Side chains at the interface of a minibinder and a DNA repair methyltransferase

The binder covered a surface formed by two helices, an early strand and neighbouring loops of the target, a methylated-DNA--protein-cysteine methyltransferase from Alphaproteobacteria. All structures and effects described here are unverified predictions from a structural model.

Target sequence: MTADCVVTTPVGRVRIVEDAGAIAILAWSDAPVSRPTTSLLHNAAEQLNTYFAGHRTAFELPLAPAGTAHQKKVWAAMCAIPFGAVRTYGGLAAKIGSSARAVGTACGKNPIPIIVPCHRIIAAGNSIGGYSGRGGVVTKRALLNLEGAYHNKQSSLDLEAPEAGR

Starting sequence of the 82-residue binder: MEEKYVADVMENMFNRMVRIMQEGKDEEDREELRFLLRFWIEMEREVPPDNEKARKIFEKTRELVEEDPELRELYEEVKASL

This is the structural model for those sequences.
Amino acid sequence: MTADCVVTTPVGRVRIVEDAGAIAILAWSDAPVSRPTTSLLHNAAEQLNTYFAGHRTAFELPLAPAGTAHQKKVWAAMCAIPFGAVRTYGGLAAKIGSSARAVGTACGKNPIPIIVPCHRIIAAGNSIGGYSGRGGVVTKRALLNLEGAYHNKQSSLDLEAPEAGR
Amino acid sequence: MEEKYVADVMENMFNRMVRIMQEGKDEEDREELRFLLRFWIEMEREVPPDNEKARKIFEKTRELVEEDPELRELYEEVKASL
Repeated sequence: MTADCVVTTPVGRVRIVEDAGAIAILAWSDAPVSRPTTSLLHNAAEQLNTYFAGHRTAFELPLAPAGTAHQKKVWAAMCAIPFGAVRTYGGLAAKIGSSARAVGTACGKNPIPIIVPCHRIIAAGNSIGGYSGRGGVVTKRALLNLEGAYHNKQSSLDLEAPEAGR
Repeated sequence: MEEKYVADVMENMFNRMVRIMQEGKDEEDREELRFLLRFWIEMEREVPPDNEKARKIFEKTRELVEEDPELRELYEEVKASL
């Protein structure tokens, strides 16, 4: 049994889809705003609201994203990245025994953006990378800024210790 | 958006707008301002008129937009695109 609702967020209007008691999809939508019709959809909308309000740093929702075993492994590893932190595609890839390119492809196919935090994966050299959600890199930057996670402009002051390794 | 969280979201977004205006220097910051202004306009349509906390944030946002010519121009562009 599926249900959905459409809610307004600071990064656009999104449709949240429940399937069999779990959140399966979050997607940008131009459909009219609609009320959650299930307790799970109500909870998901409330958690999005408290996230954007700055009162929530973790989503606690049952998730069932559809995808391959590799995709699910990538998305699960993303969910382990804390609010306010970032990881690189290569770093995540090394952690799960994959490649940076394969991780990047899986990130782009994330069916539940924001809640599954693909915005927390950035490119090497502190480059923000791409984003498949509406607004592209602007949306990714907005989410990272909300989290205090990404400052691509370093002070001109150098740190005491130089780079020593990877 | 549920009524009890509306003012908190709007206040957080107002604070973000102010920070961009104080620190923002690039085109991506300007595009984020467009997102925030669009959100503000959409929330005017959704927020009940008796929500005093949200109304105060609308007033603060309106004052900010009216006082900064660049932000005012950006607001008019966003409004025209909706």

The binder's first helix ran along the target from His42 to His55, and its second lay across Thr8 to Pro10 and reached the helix bearing Arg141. Each variant was made from, and compared with, the best design so far. All mutations were in the binder.

Variant 1. The sequence containing Phe39 to Tyr was predicted to bind more tightly. Both rings, on the second helix, rested against the target's Thr8, Thr9 and Pro10. A hydroxyl may suit this partly polar patch, but no new hydrogen bond appeared and a few contacts elsewhere were lost, so the cause was unclear. Tyr39 was carried forward.

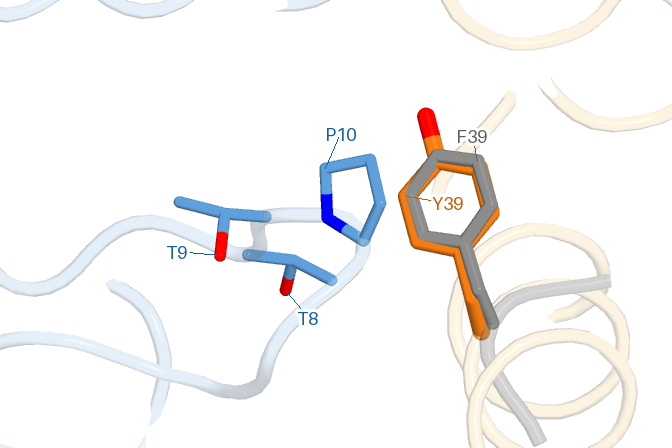
Phe39 to Tyr beside target Thr8, Thr9 and Pro10, with the old side chain gray, the new one orange and target residues blue. These views use one predicted model apiece and draw its polar contacts as dashes; the text follows the consensus of the predictions, so the two can differ.

Variant 2. The model said that Glu3 to Ser, Tyr5 to Gly and Glu46 to Thr greatly weakened the interface. Position 3 made no lasting contact either way. Gly5 gave up tyrosine's packing against the target's Glu46 and Thr50, and the binder's Thr46 lost glutamate's hydrogen bond to target Thr8. Either loss could have mattered, as could glycine's tendency to loosen helices.

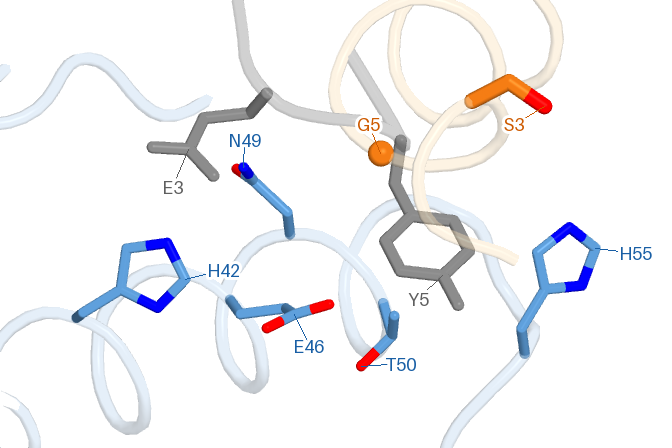
Tyr5 to Gly and Glu3 to Ser near target Glu46, Asn49 and Thr50.

Variant 3. With Val9 to Ala, Glu28 to Gln and Phe35 to Tyr, the binder ended up binding better in the prediction. Ala9 kept the target's Phe52 and Ala53 but left Pro10 and Asn49. Gln28 traded a salt bridge to target Arg141 for a hydrogen bond and also met Val138, while the binder's Asp26 regained a salt bridge to that arginine. The ring at 35 shifted from target Gly135, Val138 and Thr139 to Val11. All three mutations were kept, with no way to divide the credit.

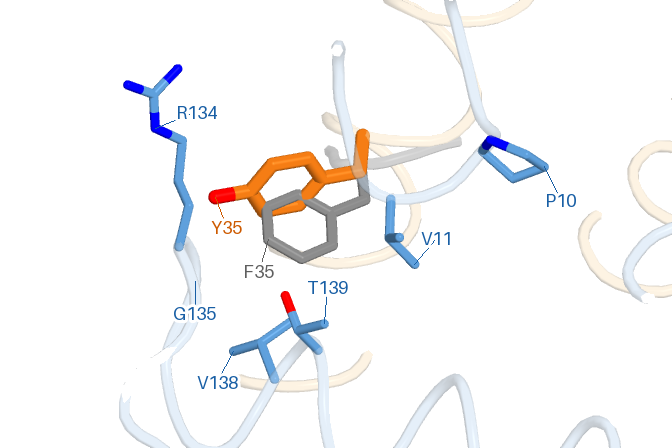
Phe35 to Tyr among target Val11, Gly135, Val138 and Thr139.

Variant 4. Per the model, Glu2 to Gln, Arg16 to His and Asp26 to Glu probably impaired recognition severely. Glu2 had only grazed the target, whereas Arg16 had lain against its Asn145 and Asp26 had paired with its Arg141. Altered reach at either may have hurt, but the variant could not be placed reliably, leaving its contacts unknown.

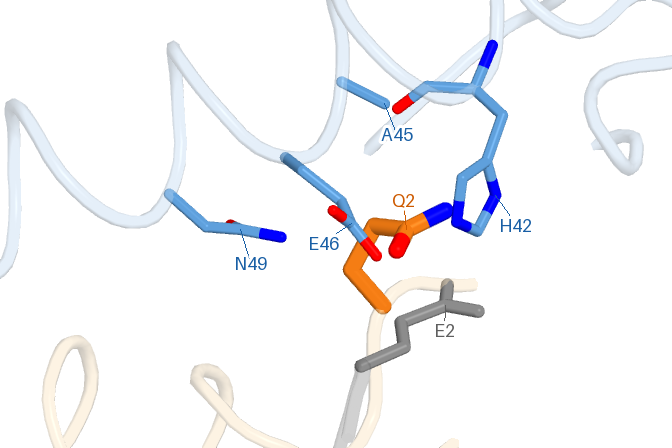
Glu2 to Gln, overlaid on the earlier design's pose, near target His42 and Glu46.

Variant 5. In the variant with Tyr5 to Phe, Met13 to Ile and Glu32 to Asp, predicted recognition was far poorer. The original residues had touched the target at Glu46 and Thr50, at Pro10, and at Ala142, respectively. No dependable complex emerged to show which loss counted, whether a hydroxyl, flexibility or length.

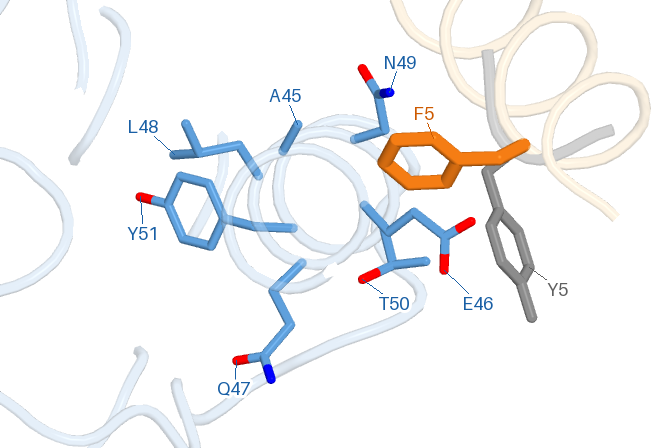
Tyr5 to Phe, superimposed on the earlier design's pose, beside target Glu46, Asn49 and Thr50.

Variant 6. The complex with the binder bearing Met13 to Leu was likely far looser. Methionine had reached from the first helix to the target's Pro10, and with leucine the binder's position became uncertain. Both are hydrophobic, so the site may need methionine's slender, flexible shape.

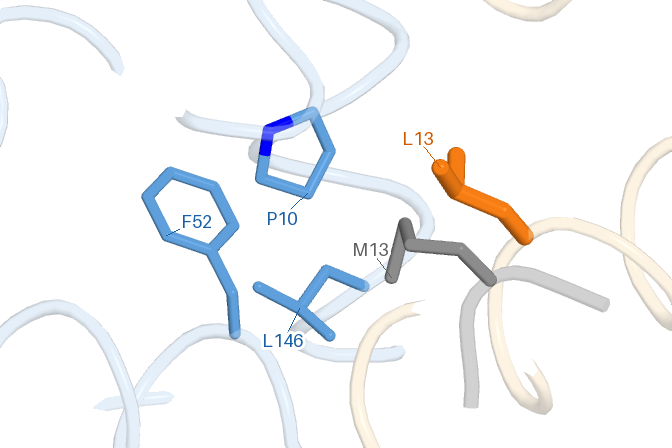
Met13 to Leu near target Pro10, Phe52 and Leu146.

Variant 7. The sequence containing Tyr39 to Phe was predicted to bind much more loosely. Tyrosine had covered the target's Thr8 to Pro10, and without its hydroxyl the model found no convincing arrangement. This reversal agreed with variant 1, although the contacts again did not explain the preference.

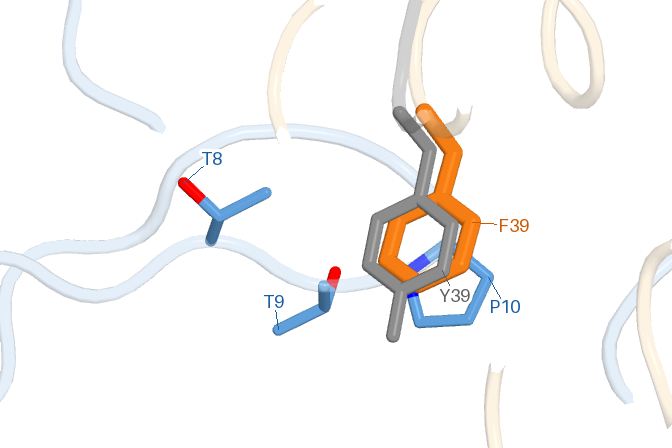
Tyr39 to Phe beside target Thr8, Thr9 and Pro10.

Variant 8. The model indicated that Tyr35 to Val weakened the interface. Valine still touched the target's Val11, but the binder's Gln28 came away from Val138 and its Glu42 stopped packing on Thr8. A large ring may help seat the second helix, and valine also favors helices less.

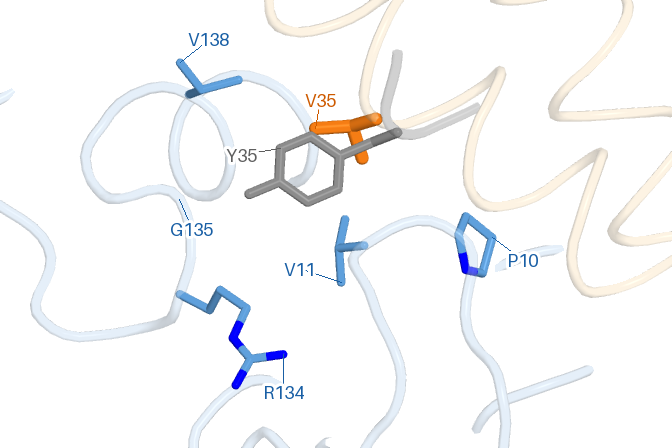
Tyr35 to Val near target Pro10, Val11 and Val138.

Variant 9. As for Ala9 to Glu, Glu23 to Phe and Glu32 to Ala, the binder was expected to bind far worse, and its placement was unresolved. Ala9 had nestled against the target's Phe52 and Ala53, plausibly a poor place for a long, charged side chain. However, Glu32's contact with target Ala142 was also at stake, while Glu23 had merely brushed His151.

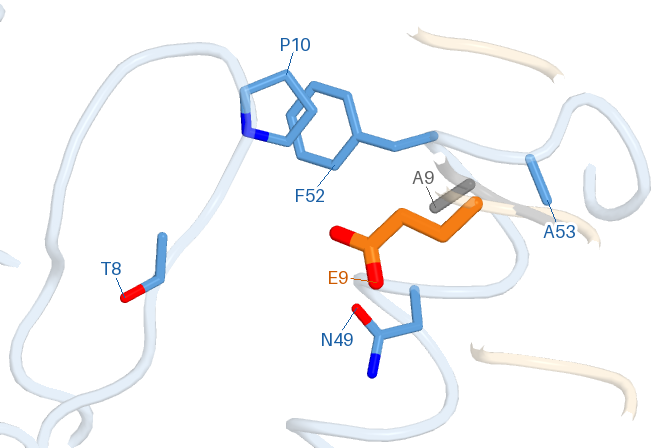
Ala9 to Glu, overlaid on the earlier design's pose, near target Pro10, Phe52 and Ala53.

Variant 10. According to the model, Glu2 to Leu, Tyr5 to Ser and Met43 to Gln probably enhanced recognition. Where glutamate had hardly made contact, Leu2 lay against the target's Pro36, His42, Ala45 and Glu46, and it removed a negative charge near that acid. Ser5 exchanged ring packing for hydrogen bonds to target Glu46 and Asn49, while Gln43 touched Thr8 as methionine had. These gains apparently outweighed losses elsewhere, including the binder's Asp8 hydrogen bond to His55. All three mutations were carried forward.

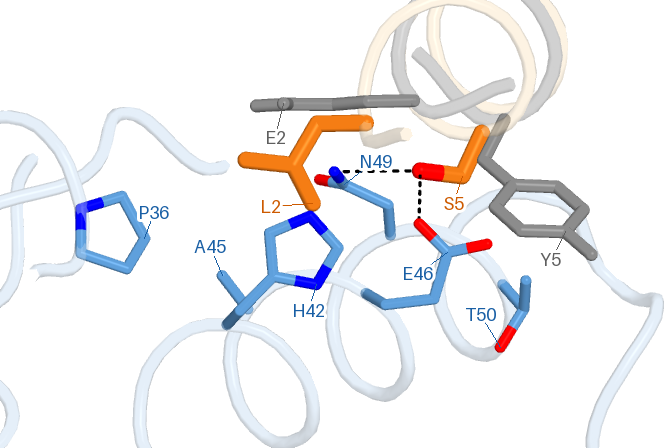
Glu2 to Leu and Tyr5 to Ser against target Pro36, His42, Ala45, Glu46 and Asn49.

Variant 11. With Arg16 to Met, Asp29 to Asn and Tyr39 to Ile, computed recognition was much poorer than in the best design so far. The mutations removed an arginine lying on the target's Asn145, a charge paired with Arg141 and the ring over Thr8 to Pro10. Lacking a trustworthy structure, none could be singled out.

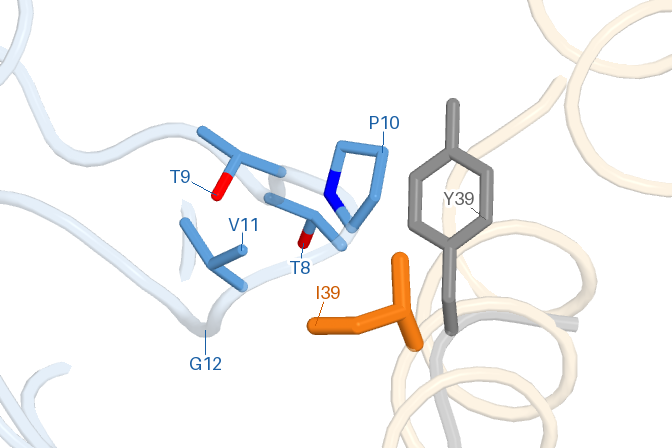
Tyr39 to Ile, superimposed on the earlier design's pose, beside target Thr8, Thr9 and Pro10.

Variant 12. The complex formed with Leu2 to Glu, Ser5 to Tyr and Ala9 to Val, all returns to starting residues, was modelled as far looser. Glu2 hydrogen-bonded to the target's Asn49 but lost leucine's packing. Tyr5 kept the bond to target Glu46 but not to Asn49, and Val9 regained Pro10. The binder's Gln43 and Glu46 left Thr8 and Val33, so extra bulk on the first helix may have unsettled the second.

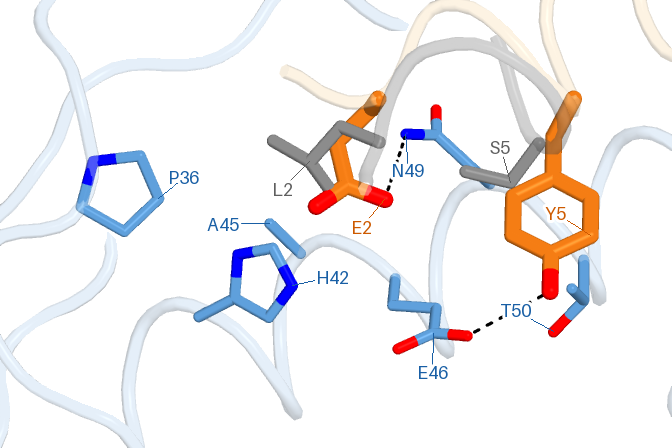
Leu2 to Glu and Ser5 to Tyr near target His42, Glu46, Asn49 and Thr50.

Variant 13. The sequence containing Gln28 to Glu, Glu32 to Leu and Glu46 to Asp bound with about the same predicted tightness. Glu28 formed a salt bridge to the target's Arg141 in place of a hydrogen bond, Leu32 still touched Ala142, and Asp46 still touched Val33. The binder's Arg16 gained hydrogen bonds to target Asn145 and the Leu146 backbone, but its Arg45 approached the like-charged Arg13. These positions seemed tolerant, unless opposing effects cancelled. The mutations were not kept.

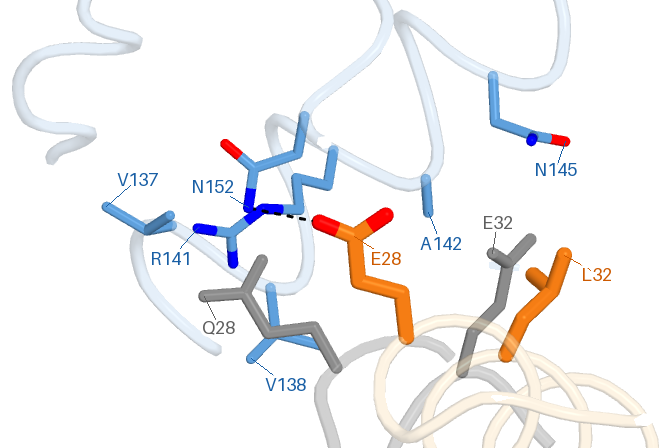
Gln28 to Glu and Glu32 to Leu beside target Val138, Arg141 and Ala142.

Variant 14. The model suggested that Asn12 to Met sharply weakened the interface, leaving no credible binding arrangement. Asparagine, on the first helix, had hydrogen-bonded to the backbone of target Phe52 and rested on Ala53. Methionine cannot donate such a bond, which probably cost the helix an anchor.

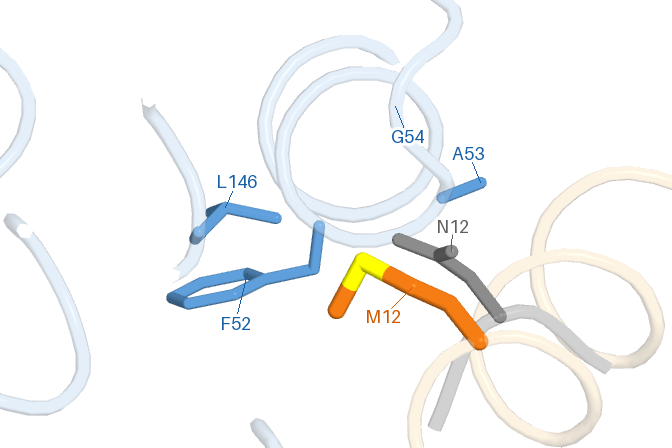
Asn12 to Met beside target Phe52, Ala53 and Gly54.

Variant 15. With Met1 to Tyr, Ser5 to Thr and Asp29 to Gln, the binder's predicted binding ended up far worse. Position 1 stayed peripheral. Thr5 kept the hydrogen bond to the target's Asn49 and touched Thr50, but lost the bond to Glu46. Neutral Gln29 lost the salt bridge to target Arg141. Either polar loss could account for the decline.

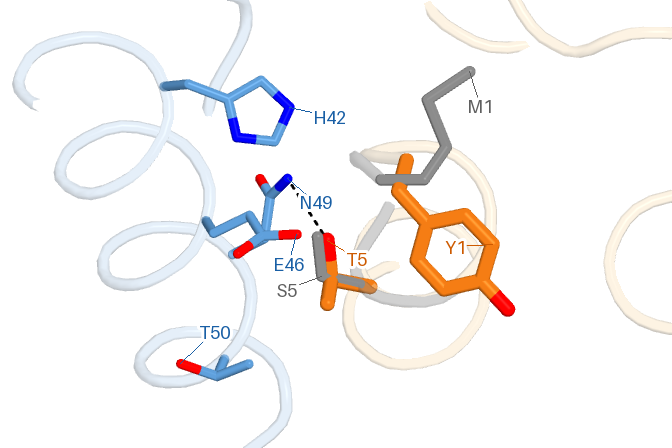
Ser5 to Thr and Met1 to Tyr near target His42, Glu46, Asn49 and Thr50.

Variant 16. Per the model, Asn12 to Lys, Glu32 to Tyr and Glu42 to Asn probably damaged recognition badly, and the binder could not be positioned with confidence. Lysine may be too long to reproduce the bond to the target's Phe52 backbone. The variant also put a bulky ring where glutamate had met Ala142 and removed the charge paired with target Arg13, so blame remained uncertain.

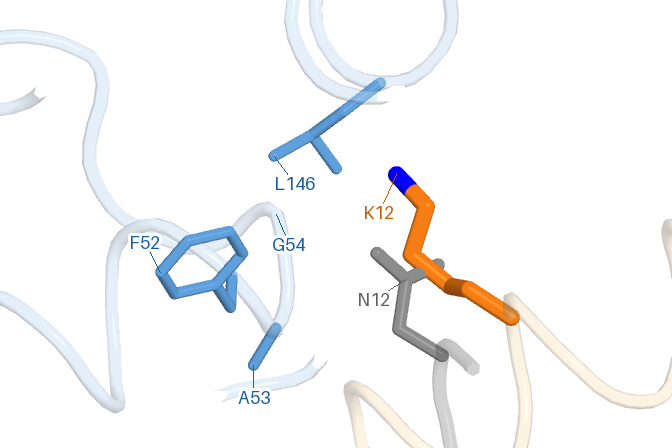
Asn12 to Lys beside target Phe52, Ala53 and Gly54.

Variant 17. In the variant with Met1 to Tyr, Leu2 to His and Glu42 to Asp, modelled recognition was far poorer. Tyr1 remained marginal, and His2 only skimmed the target's His42 and Asn49, losing leucine's packing. Asp42 kept its charge but seemed too short to reach target Arg13. A new hydrogen bond from the binder's Tyr35 to the Val11 backbone did not compensate.

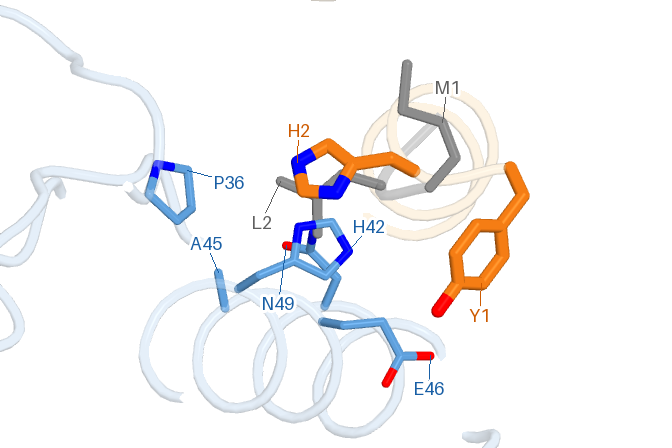
Leu2 to His and Met1 to Tyr near target Pro36, His42, Ala45 and Glu46.

Variant 10 was the best design overall and was predicted to bind far better than the start, with a confidently modelled interface. It carried Leu2, Ser5, Ala9, Gln28, Tyr35, Tyr39 and Gln43.

Final sequence: MLEKSVADAMENMFNRMVRIMQEGKDEQDREELRYLLRYWIEQEREVPPDNEKARKIFEKTRELVEEDPELRELYEEVKASL

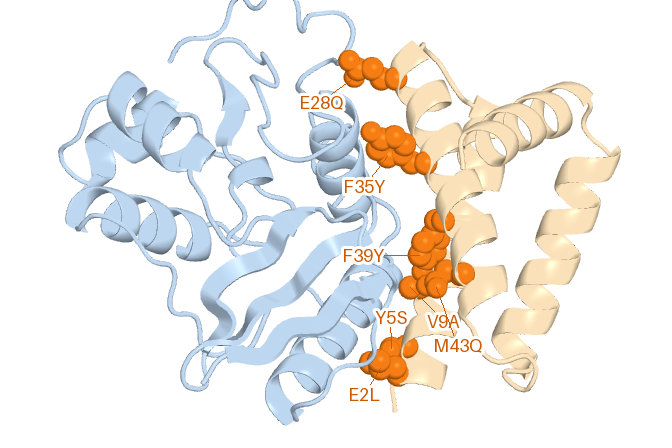
The whole final complex, with the target pale blue, the binder pale orange and side chains that differ from the start as orange spheres.

On the binder's first helix, the predictions favor Asn12 against the target's Phe52 backbone and Met13 against Pro10. They also favor a combination of hydrophobic Leu2 by target Pro36 and Ala45, small polar Ser5 bonding to Glu46 and Asn49, and compact Ala9 by Phe52 and Ala53. On the second helix, they favor Tyr39 over target Thr8 to Pro10 and a large ring at 35 near Val11 and Val138. Less certainly, because these were changed only alongside other positions, they favor Asp26 and Asp29 facing target Arg141 and full-length Glu42 facing Arg13. Binder positions 28, 32 and 46 appear to allow some variety.

The clearest things to avoid are methionine at 12, leucine at 13, valine at 35 and phenylalanine at 39, each of which lowered predicted binding on its own. On this surface, even a conservative mutation could be costly in the model.